The target was a DUF4286 family protein from the Bacteroidota/Chlorobiota group: MTIYEVTINIQQDAATEYEAWLREHIGQMLQLQGFLSATWTTAEEAEGGTVTHCVHYFLRDRDALQHYFLHHAEAMRQEGVRLFGGKFTATRRVLNVKEQW

The starting binder was this nanobody, numbered sequentially along its chain: QVKLEESGGGLVQAGRSLRLSCAASEHSVSFLLVGWFRQAPGKERESVAVIDWERGRTSYADSVKGRFTISRDNAKKTLYLQMNSLKPEDTAVYYCAAIPLDDLDGLSWGQGTQVTVSS

Co-folded model of the target and the binder:
Amino acid sequence: MTIYEVTINIQQDAATEYEAWLREHIGQMLQLQGFLSATWTTAEEAEGGTVTHCVHYFLRDRDALQHYFLHHAEAMRQEGVRLFGGKFTATRRVLNVKEQW
Amino acid sequence: QVKLEESGGGLVQAGRSLRLSCAASEHSVSFLLVGWFRQAPGKERESVAVIDWERGRTSYADSVKGRFTISRDNAKKTLYLQMNSLKPEDTAVYYCAAIPLDDLDGLSWGQGTQVTVSS
């Protein structure tokens, strides 16, 4: 199982609109091949004037994540940039599940 | 920011072989995926071969299976494409592309290298 982590810092003045968009966006991501589930969190501590969201997408395997980047990632990212460009930053990581208790 | 440099393209007779190389300028970066893509005149760019950098798992377009072999050298951060039994329809610009683990915004592309296969 592979986790695709997306961490977003969104400016306060766009935070409500961004939250509504992100909810729909996560639903769209979960329709993609090999996306099994998602956990959406917010940070209690945030840097000056931003809200921090973190989404963990749980994928079947690394092949599913590779397929996403080859066929879907550009299109999926472009909508967020179009709507909220200049108001957010995003960082992304690939995490491998070692154990779960 | 990875920079990719392809080499090994050229003019070759059908039935012969070529080996393409792609060197990454940043050796400390690992990759989620790297691959070779090609674009023939008037056609869309298509995937030729991809490799999972960490696991070594490969995937090939049906048109090149059994003829082309993708490989990598992790120590040199270099990707290879061995192209055997070349056909005129393999004529294209070949591009190296990678998804670096520290920059998951999309594919990073090389400049391309021309492969021309004559009858």
């Amino acid at each position: 199982m592979t986790i695709y982590e997306v961490t977003i810092n969104i400016q306060q003045d766009a935070a409500t609109e961004y939250e509504a968009w992100l909810r729909e966006h996560i639903g769209q991501m979960l329709q993609l091949q090999g996306f099994l589930s998602a956990t959406w969190t917010t940070a209690e501590e945030a840097e000056g004037g931003t809200v921090t969201h973190c989404v963990h997408y749980f994928l079947r395997d690394r092949d599913a994540l590779q397929h996403y980047f080859l066929h879907h990632a550009e299109a999926m990212r472009q909508e967020g940039v179009r709507l909220f460009g200049g108001k957010f930053t995003a960082t992304r990581r690939v995490l491998n599940v070692k154990e779960q208790w | 920011q990875v920079k990719l440099e392809e080499s090994g393209g050229g003019l070759v007779q059908a039935g012969r072989s070529l080996r393409l190389s792609c060197a990454a300028s940043e050796h400390s970066v690992s990759f989620l995926l790297v691959g070779w893509f090609r674009q023939a005149p008037g056609k869309e760019r298509e995937s030729v071969a991809v490799i999972d950098w960490e696991r070594g798992r490969t995937s090939y377009a049906d048109s090149v299976k059994g003829r082309f072999t993708i490989s990598r050298d992790n120590a040199k951060k270099t990707l290879y494409l061995q192209m055997n039994s070349l056909k005129p329809e393999d004529t294209a610009v070949y591009y190296c592309a990678a998804i670096p683990l520290d920059d998951l915004d999309g594919l990073s592309w090389g400049q391309g290298t021309q492969v021309t296969v004559s009858s």

The site combined helical target residues (Arg62, Asp63, Leu65, Gln66, Phe69, Leu70, His71 and Arg77) with strand residues (Arg92, Val94 and Asn96). All structures were modeled, so every effect on binding is a prediction, not a measurement. Each candidate was compared with the parent sequence, the best design up to that point.

## Candidate 1: positions 52 and 104

Asp52 to Lys in CDR2, together with Leu104 to Val in CDR3, was predicted to diminish binding sharply. The binder's Asp52 had formed a salt bridge with target Arg62 and a hydrogen bond with Gln66, while Leu104 lay against target Phe69 and residues 92 to 94. No reliable complex emerged. Lysine may have repelled Arg62, but the two effects could not be separated.

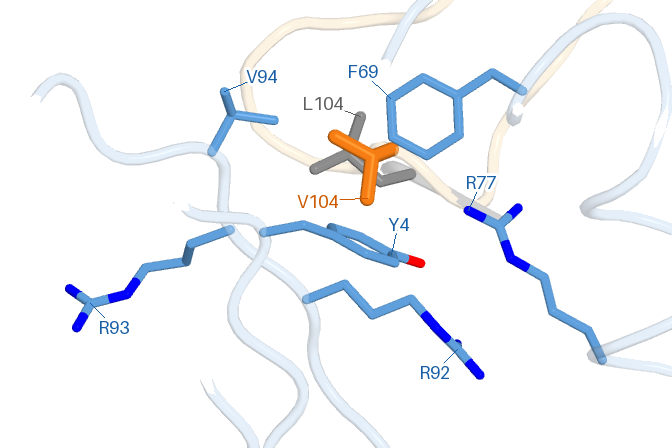
Leu104 to Val near target Phe69, Arg92 and Val94, with the old side chain gray, the new one orange and target residues blue. Dashes in these pictures mark polar contacts in a single prediction; some don't hold up in repeat predictions, and the text doesn't count them.

## Candidate 2: positions 33 and 99

With Leu33 to Val in CDR1 and Ile99 to Val in CDR3, predicted affinity was higher. Val33 still met target Gln66 and Leu70, and Val99 still met Phe69. The binder's Phe37 and Val50 gained contact with target His71 and Leu70, respectively, though some contacts elsewhere lapsed. Smaller side chains perhaps let the surfaces settle together. Both substitutions entered the parent sequence, their separate contributions unknown.

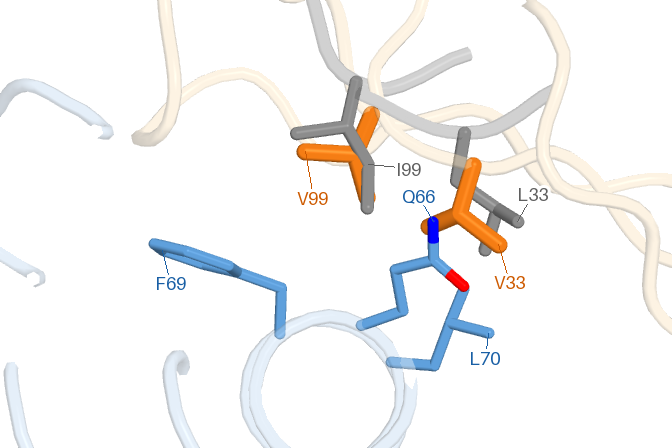
Leu33 to Val and Ile99 to Val beside target Gln66, Phe69 and Leu70.

## Candidate 3: position 101

Leu101 to Arg in CDR3 was predicted to boost binding and was carried forward. Leucine had no persistent target contact in the parent sequence, and arginine only brought a positive charge near target Arg62. The binder also lost a few contacts, including Leu32's backbone hydrogen bond to Gln66, so the contacts did not explain the gain.

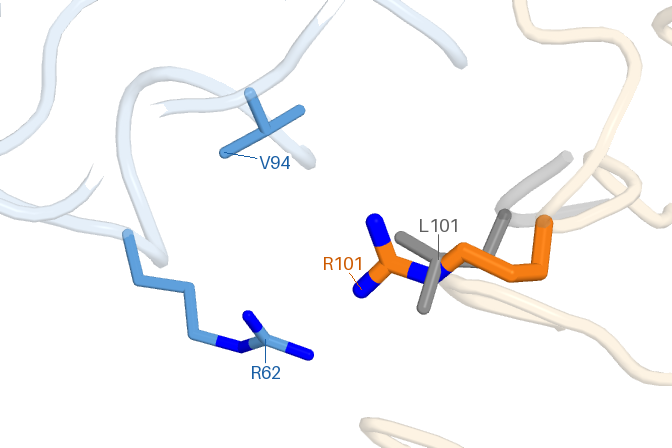
Leu101 to Arg near target Arg62 and Val94.

## Candidate 4: position 105

Asp105 to Leu in CDR3 was expected to reduce affinity. Leucine preserved the backbone hydrogen bond to target Arg77 but gave up the salt bridge and packing with Arg92. A negative charge probably suited this spot between two arginines.

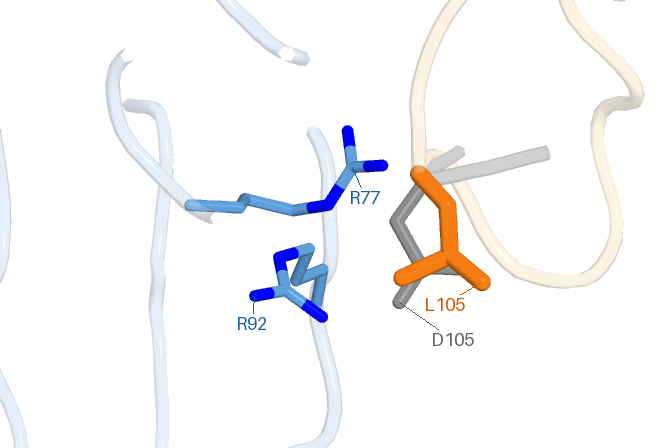
Asp105 to Leu beside target Arg77 and Arg92.

## Candidate 5: position 33

Val33 to Tyr was expected to make a much weaker binder. Tyrosine extended valine's contacts to target Arg62, Leu65 and Phe69 and hydrogen-bonded to the Arg62 backbone. However, the binder's Leu32 and Asp52 both lost contact with Gln66, suggesting that the ring disrupted its neighbors.

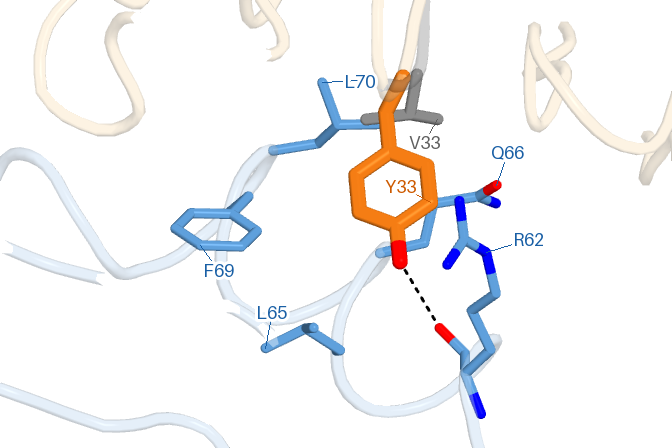
Val33 to Tyr among target Arg62, Leu65, Gln66, Phe69 and Leu70.

## Candidate 6: position 55

Predicted affinity was lower with Arg55 to Asp in CDR2. The binder's arginine had rested against target Arg62 despite their like charges, whereas aspartate made no lasting contact. The longer side chain's packing may have outweighed the repulsion.

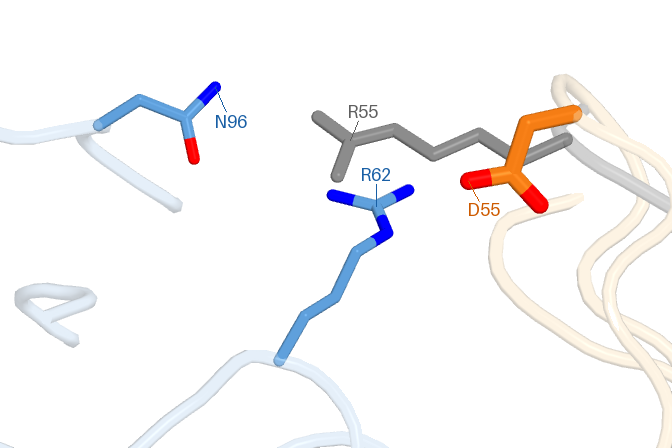
Arg55 to Asp near target Arg62 and Asn96.

## Candidate 7: position 104

Leu104 to Met was predicted to diminish binding. Methionine retained leucine's contacts with target Phe69, Arg92 and Arg93, adding Val94 and a backbone hydrogen bond to Arg77. Meanwhile, the binder's Leu32 stopped packing against Gln66. The flexible chain may have fitted less snugly than branched leucine.

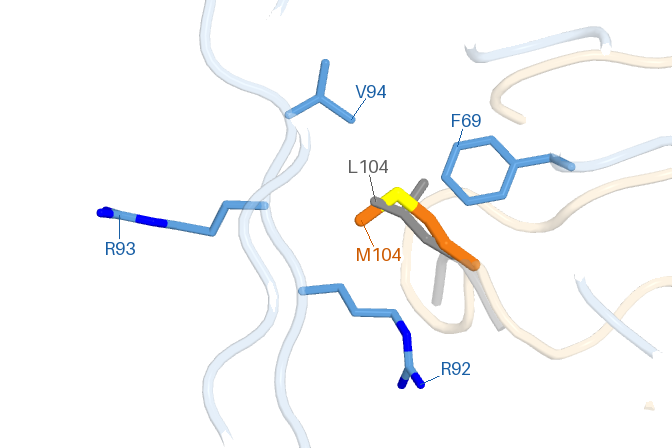
Leu104 to Met beside target Phe69, Arg92, Arg93 and Val94.

## Candidate 8: position 104

Leu104 to Phe was expected to reduce affinity greatly. The ring touched all of leucine's partners plus target Val94. Poor shape fit was possible, but the contacts offered no clear explanation.

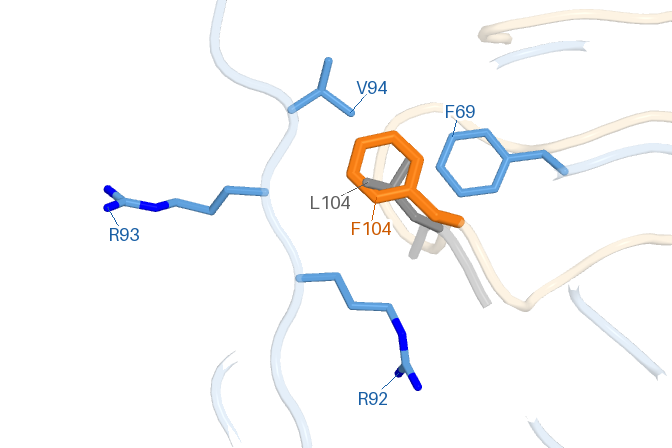
Leu104 to Phe beside target Phe69, Arg92, Arg93 and Val94.

## Candidate 9: position 104

For Leu104 to Pro, predicted affinity was far lower. Proline reached target Phe69 and Arg92 but lost Arg93, and the binder's Leu32 lost its packing against Gln66. Proline's short ring and restricted backbone may have suited this loop poorly.

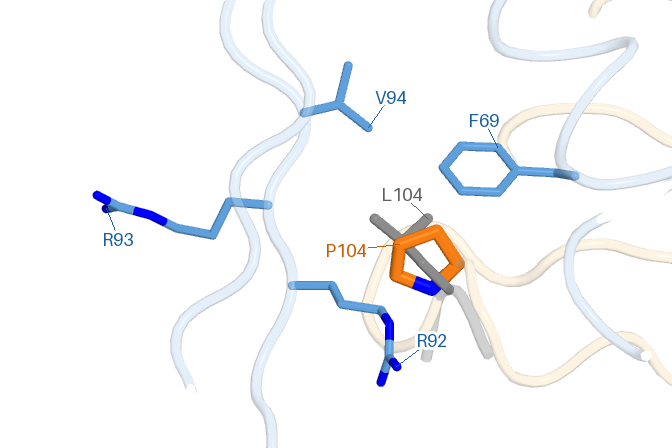
Leu104 to Pro near target Phe69, Arg92, Arg93 and Val94.

## Candidate 10: position 32

Leu32 to Phe in CDR1 was expected to enhance affinity. Leucine had touched only target Gln66 and Phe69. Phenylalanine also reached Arg62, Leu65 and Val94, and the backbone hydrogen bond to Gln66 returned. The ring likely filled a largely hydrophobic space between helix and strand. This candidate became the parent sequence.

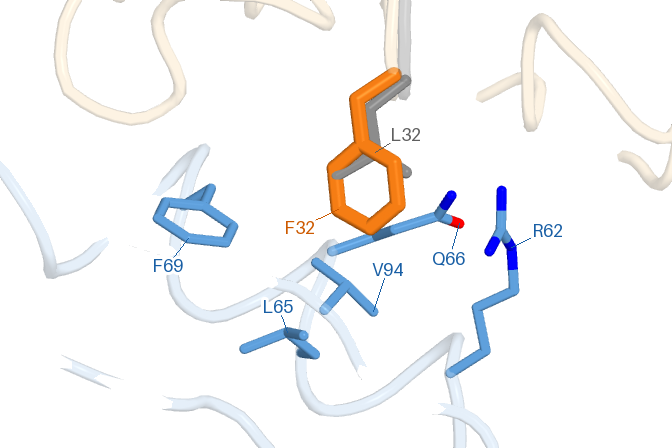
Leu32 to Phe among target Arg62, Leu65, Gln66, Phe69 and Val94.

## Candidate 11: position 52

Asp52 to Tyr was predicted to diminish binding severely. Tyrosine lay against target Asp63 and Gln66, but the Arg62 salt bridge and Gln66 hydrogen bond disappeared. New contacts elsewhere, including one from binder Ser47 to target His71, apparently could not compensate.

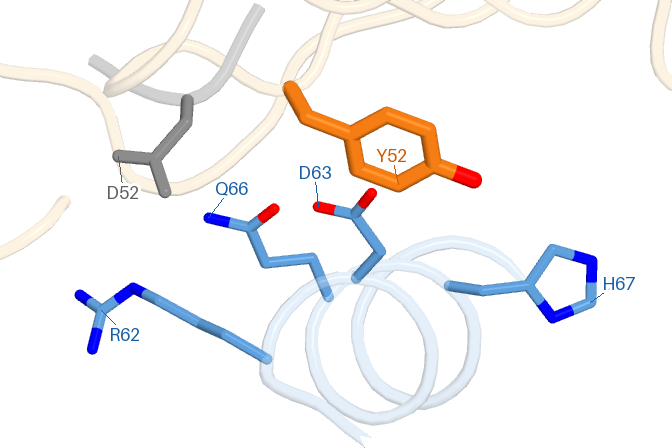
Asp52 to Tyr near target Arg62, Asp63, Gln66 and His67.

## Candidate 12: position 52

With Asp52 to Glu, the nanobody was expected to be a far weaker binder. Glutamate kept both polar interactions but no longer packed against target Gln66. The binder also lost Phe32's hydrogen bond to Gln66 and Glu54's salt bridge to Arg62. One extra methylene seemed enough to disturb this network, so length probably mattered alongside charge.

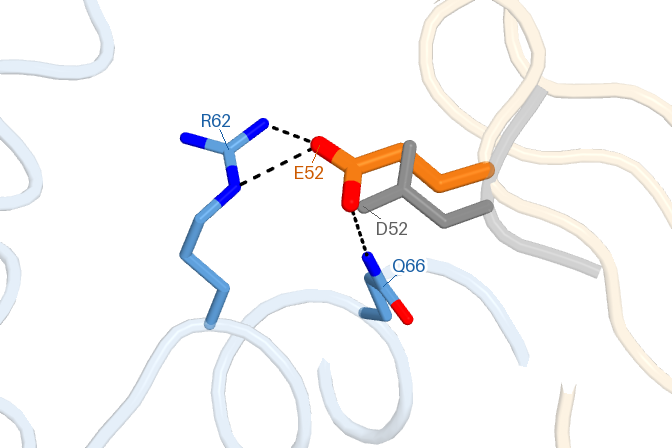
Asp52 to Glu beside target Arg62 and Gln66.

## Candidate 13: positions 57 and 104

Arg57 to Ile in CDR2, combined with Leu104 to Tyr, was expected to reduce affinity. Isoleucine lost arginine's salt bridge and packing with target Asp63. Tyrosine added contacts with target Arg93, Val94 and Arg77, while the binder's Phe32 lost its hydrogen bond. Either substitution could have been responsible.

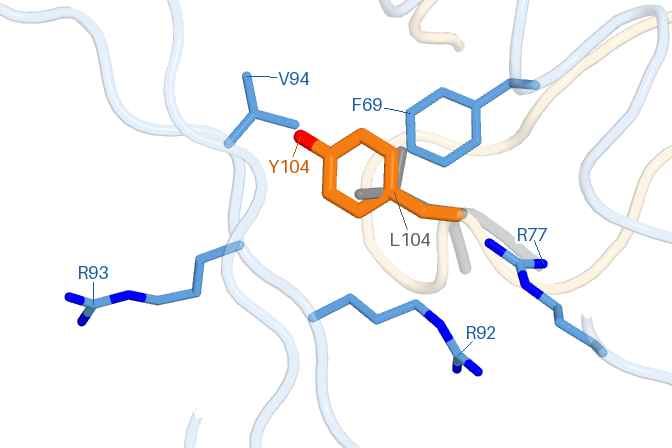
Leu104 to Tyr near target Phe69, Arg77, Arg92, Arg93 and Val94.

## Candidate 14: position 52

Predicted affinity was much lower after Asp52 to Thr, and the nanobody could not be placed with confidence. Threonine is small and polar, but lacks the charge that had paired with target Arg62.

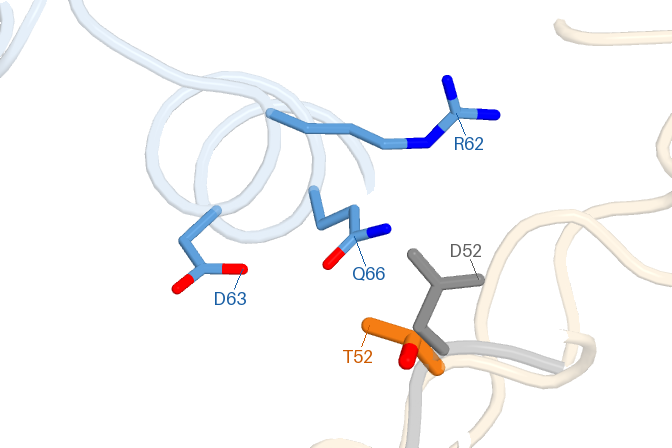
Asp52 to Thr near target Arg62, Asp63 and Gln66.

## Candidate 15: position 52

Asp52 to Ile was predicted to diminish binding steeply, again without a dependable complex. A hydrocarbon side chain could supply neither the salt bridge to target Arg62 nor the hydrogen bond to Gln66.

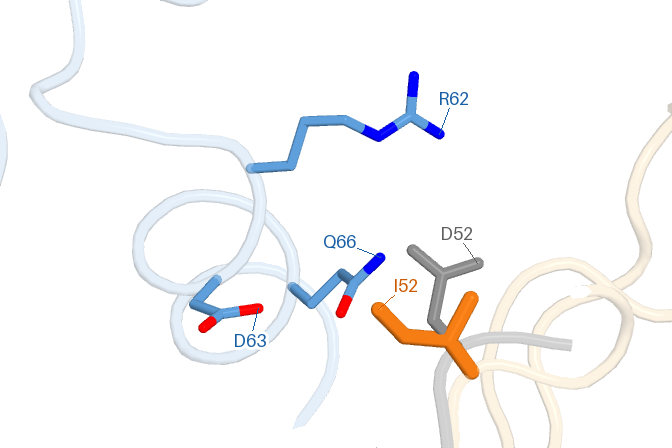
Asp52 to Ile near target Arg62, Asp63 and Gln66.

## Candidate 16: positions 32 and 100

Phe32 to Leu plus Pro100 to Ser in CDR3 was expected to give a much weaker binder. Of phenylalanine's partners, leucine kept only target Phe69, consistent with the earlier comparison at position 32. Neither proline nor serine touched the target consistently, though serine may have added to the loss by loosening the loop.

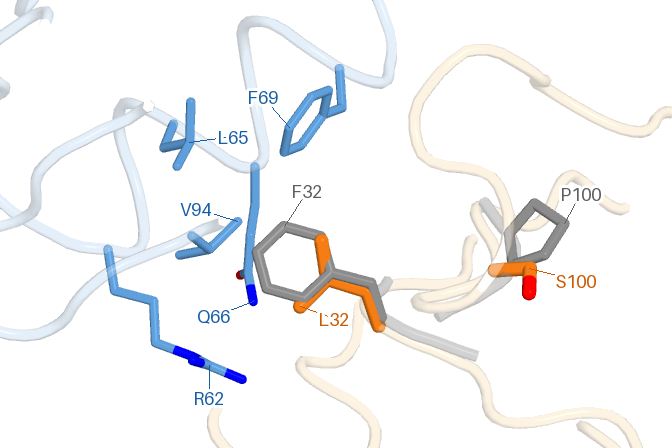
Phe32 to Leu and Pro100 to Ser, with target Arg62, Leu65, Gln66, Phe69 and Val94.

## Candidate 17: position 33

Val33 to Met was expected to reduce affinity substantially. Methionine kept target Gln66 but lost Leu70, and the binder's Phe32 lost its hydrogen bond to Gln66. As with tyrosine, a larger side chain appeared to unsettle its neighbor.

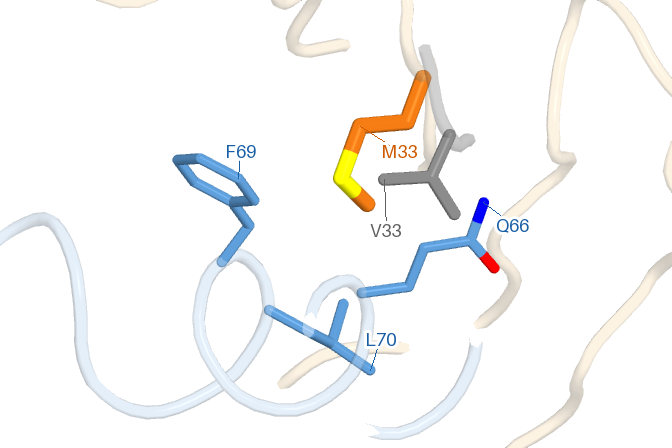
Val33 to Met near target Gln66, Phe69 and Leu70.

## Candidate 18: positions 33 and 54

When Val33 to Tyr was paired with Glu54 to Tyr in CDR2, predicted affinity was far lower, and the binding geometry was uncertain. The pair removed the compact valine beside target Gln66 and Leu70 and the glutamate that bridged to Arg62. Tyr33 had already fared badly alone, so the effect of Tyr54 remained unknown.

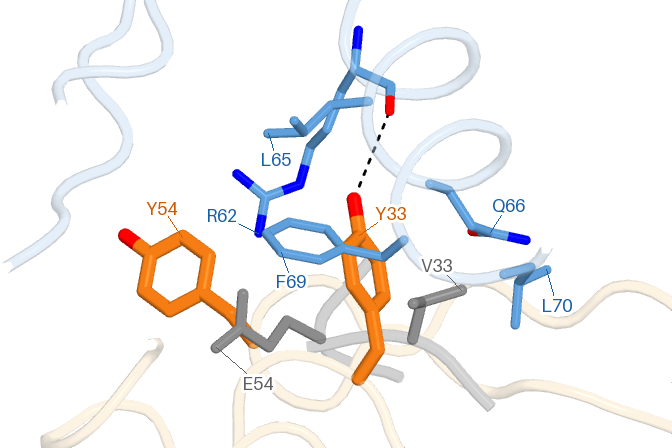
Val33 to Tyr and Glu54 to Tyr, with target Arg62, Leu65, Gln66, Phe69 and Leu70.

## The resulting design

Candidate 10 was the best overall, carrying Leu32 to Phe, Leu33 to Val, Ile99 to Val and Leu101 to Arg. Its interface was modeled with confidence, and its predicted affinity was far higher than that of the starting nanobody.

Its sequence was: QVKLEESGGGLVQAGRSLRLSCAASEHSVSFFVVGWFRQAPGKERESVAVIDWERGRTSYADSVKGRFTISRDNAKKTLYLQMNSLKPEDTAVYYCAAVPRDDLDGLSWGQGTQVTVSS

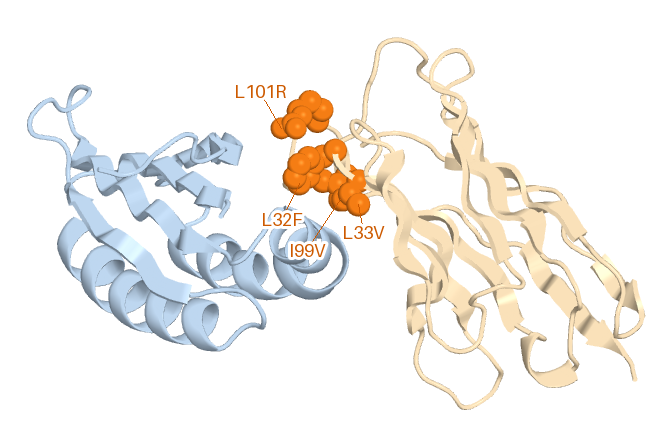
The final complex, with the target pale blue, the binder pale orange and side chains that differ from the start as orange spheres.

## What the predictions favored

The predictions favored a hydrophobic core on the binder: aromatic Phe32 across target Leu65, Phe69 and Val94, compact Val33 against Gln66 and Leu70, Val99 against Phe69, and Leu104 against Phe69 and Arg92. Around it, they favored a short acidic side chain at binder position 52 for Arg62 and Gln66, and Asp105 for Arg92. Arginine was preferred at binder positions 55 and 101 despite the nearby target Arg62. The salt bridges from binder Glu54 to Arg62 and Arg57 to Asp63 were retained, though never tested alone.

The changes to avoid, by these predictions, were replacing Asp52, even with glutamate, enlarging Val33, removing the charge at 105, and exchanging Leu104 for methionine, phenylalanine or proline. Extra contacts did not reliably raise predicted affinity, especially when neighboring binder residues lost their hold on target Gln66.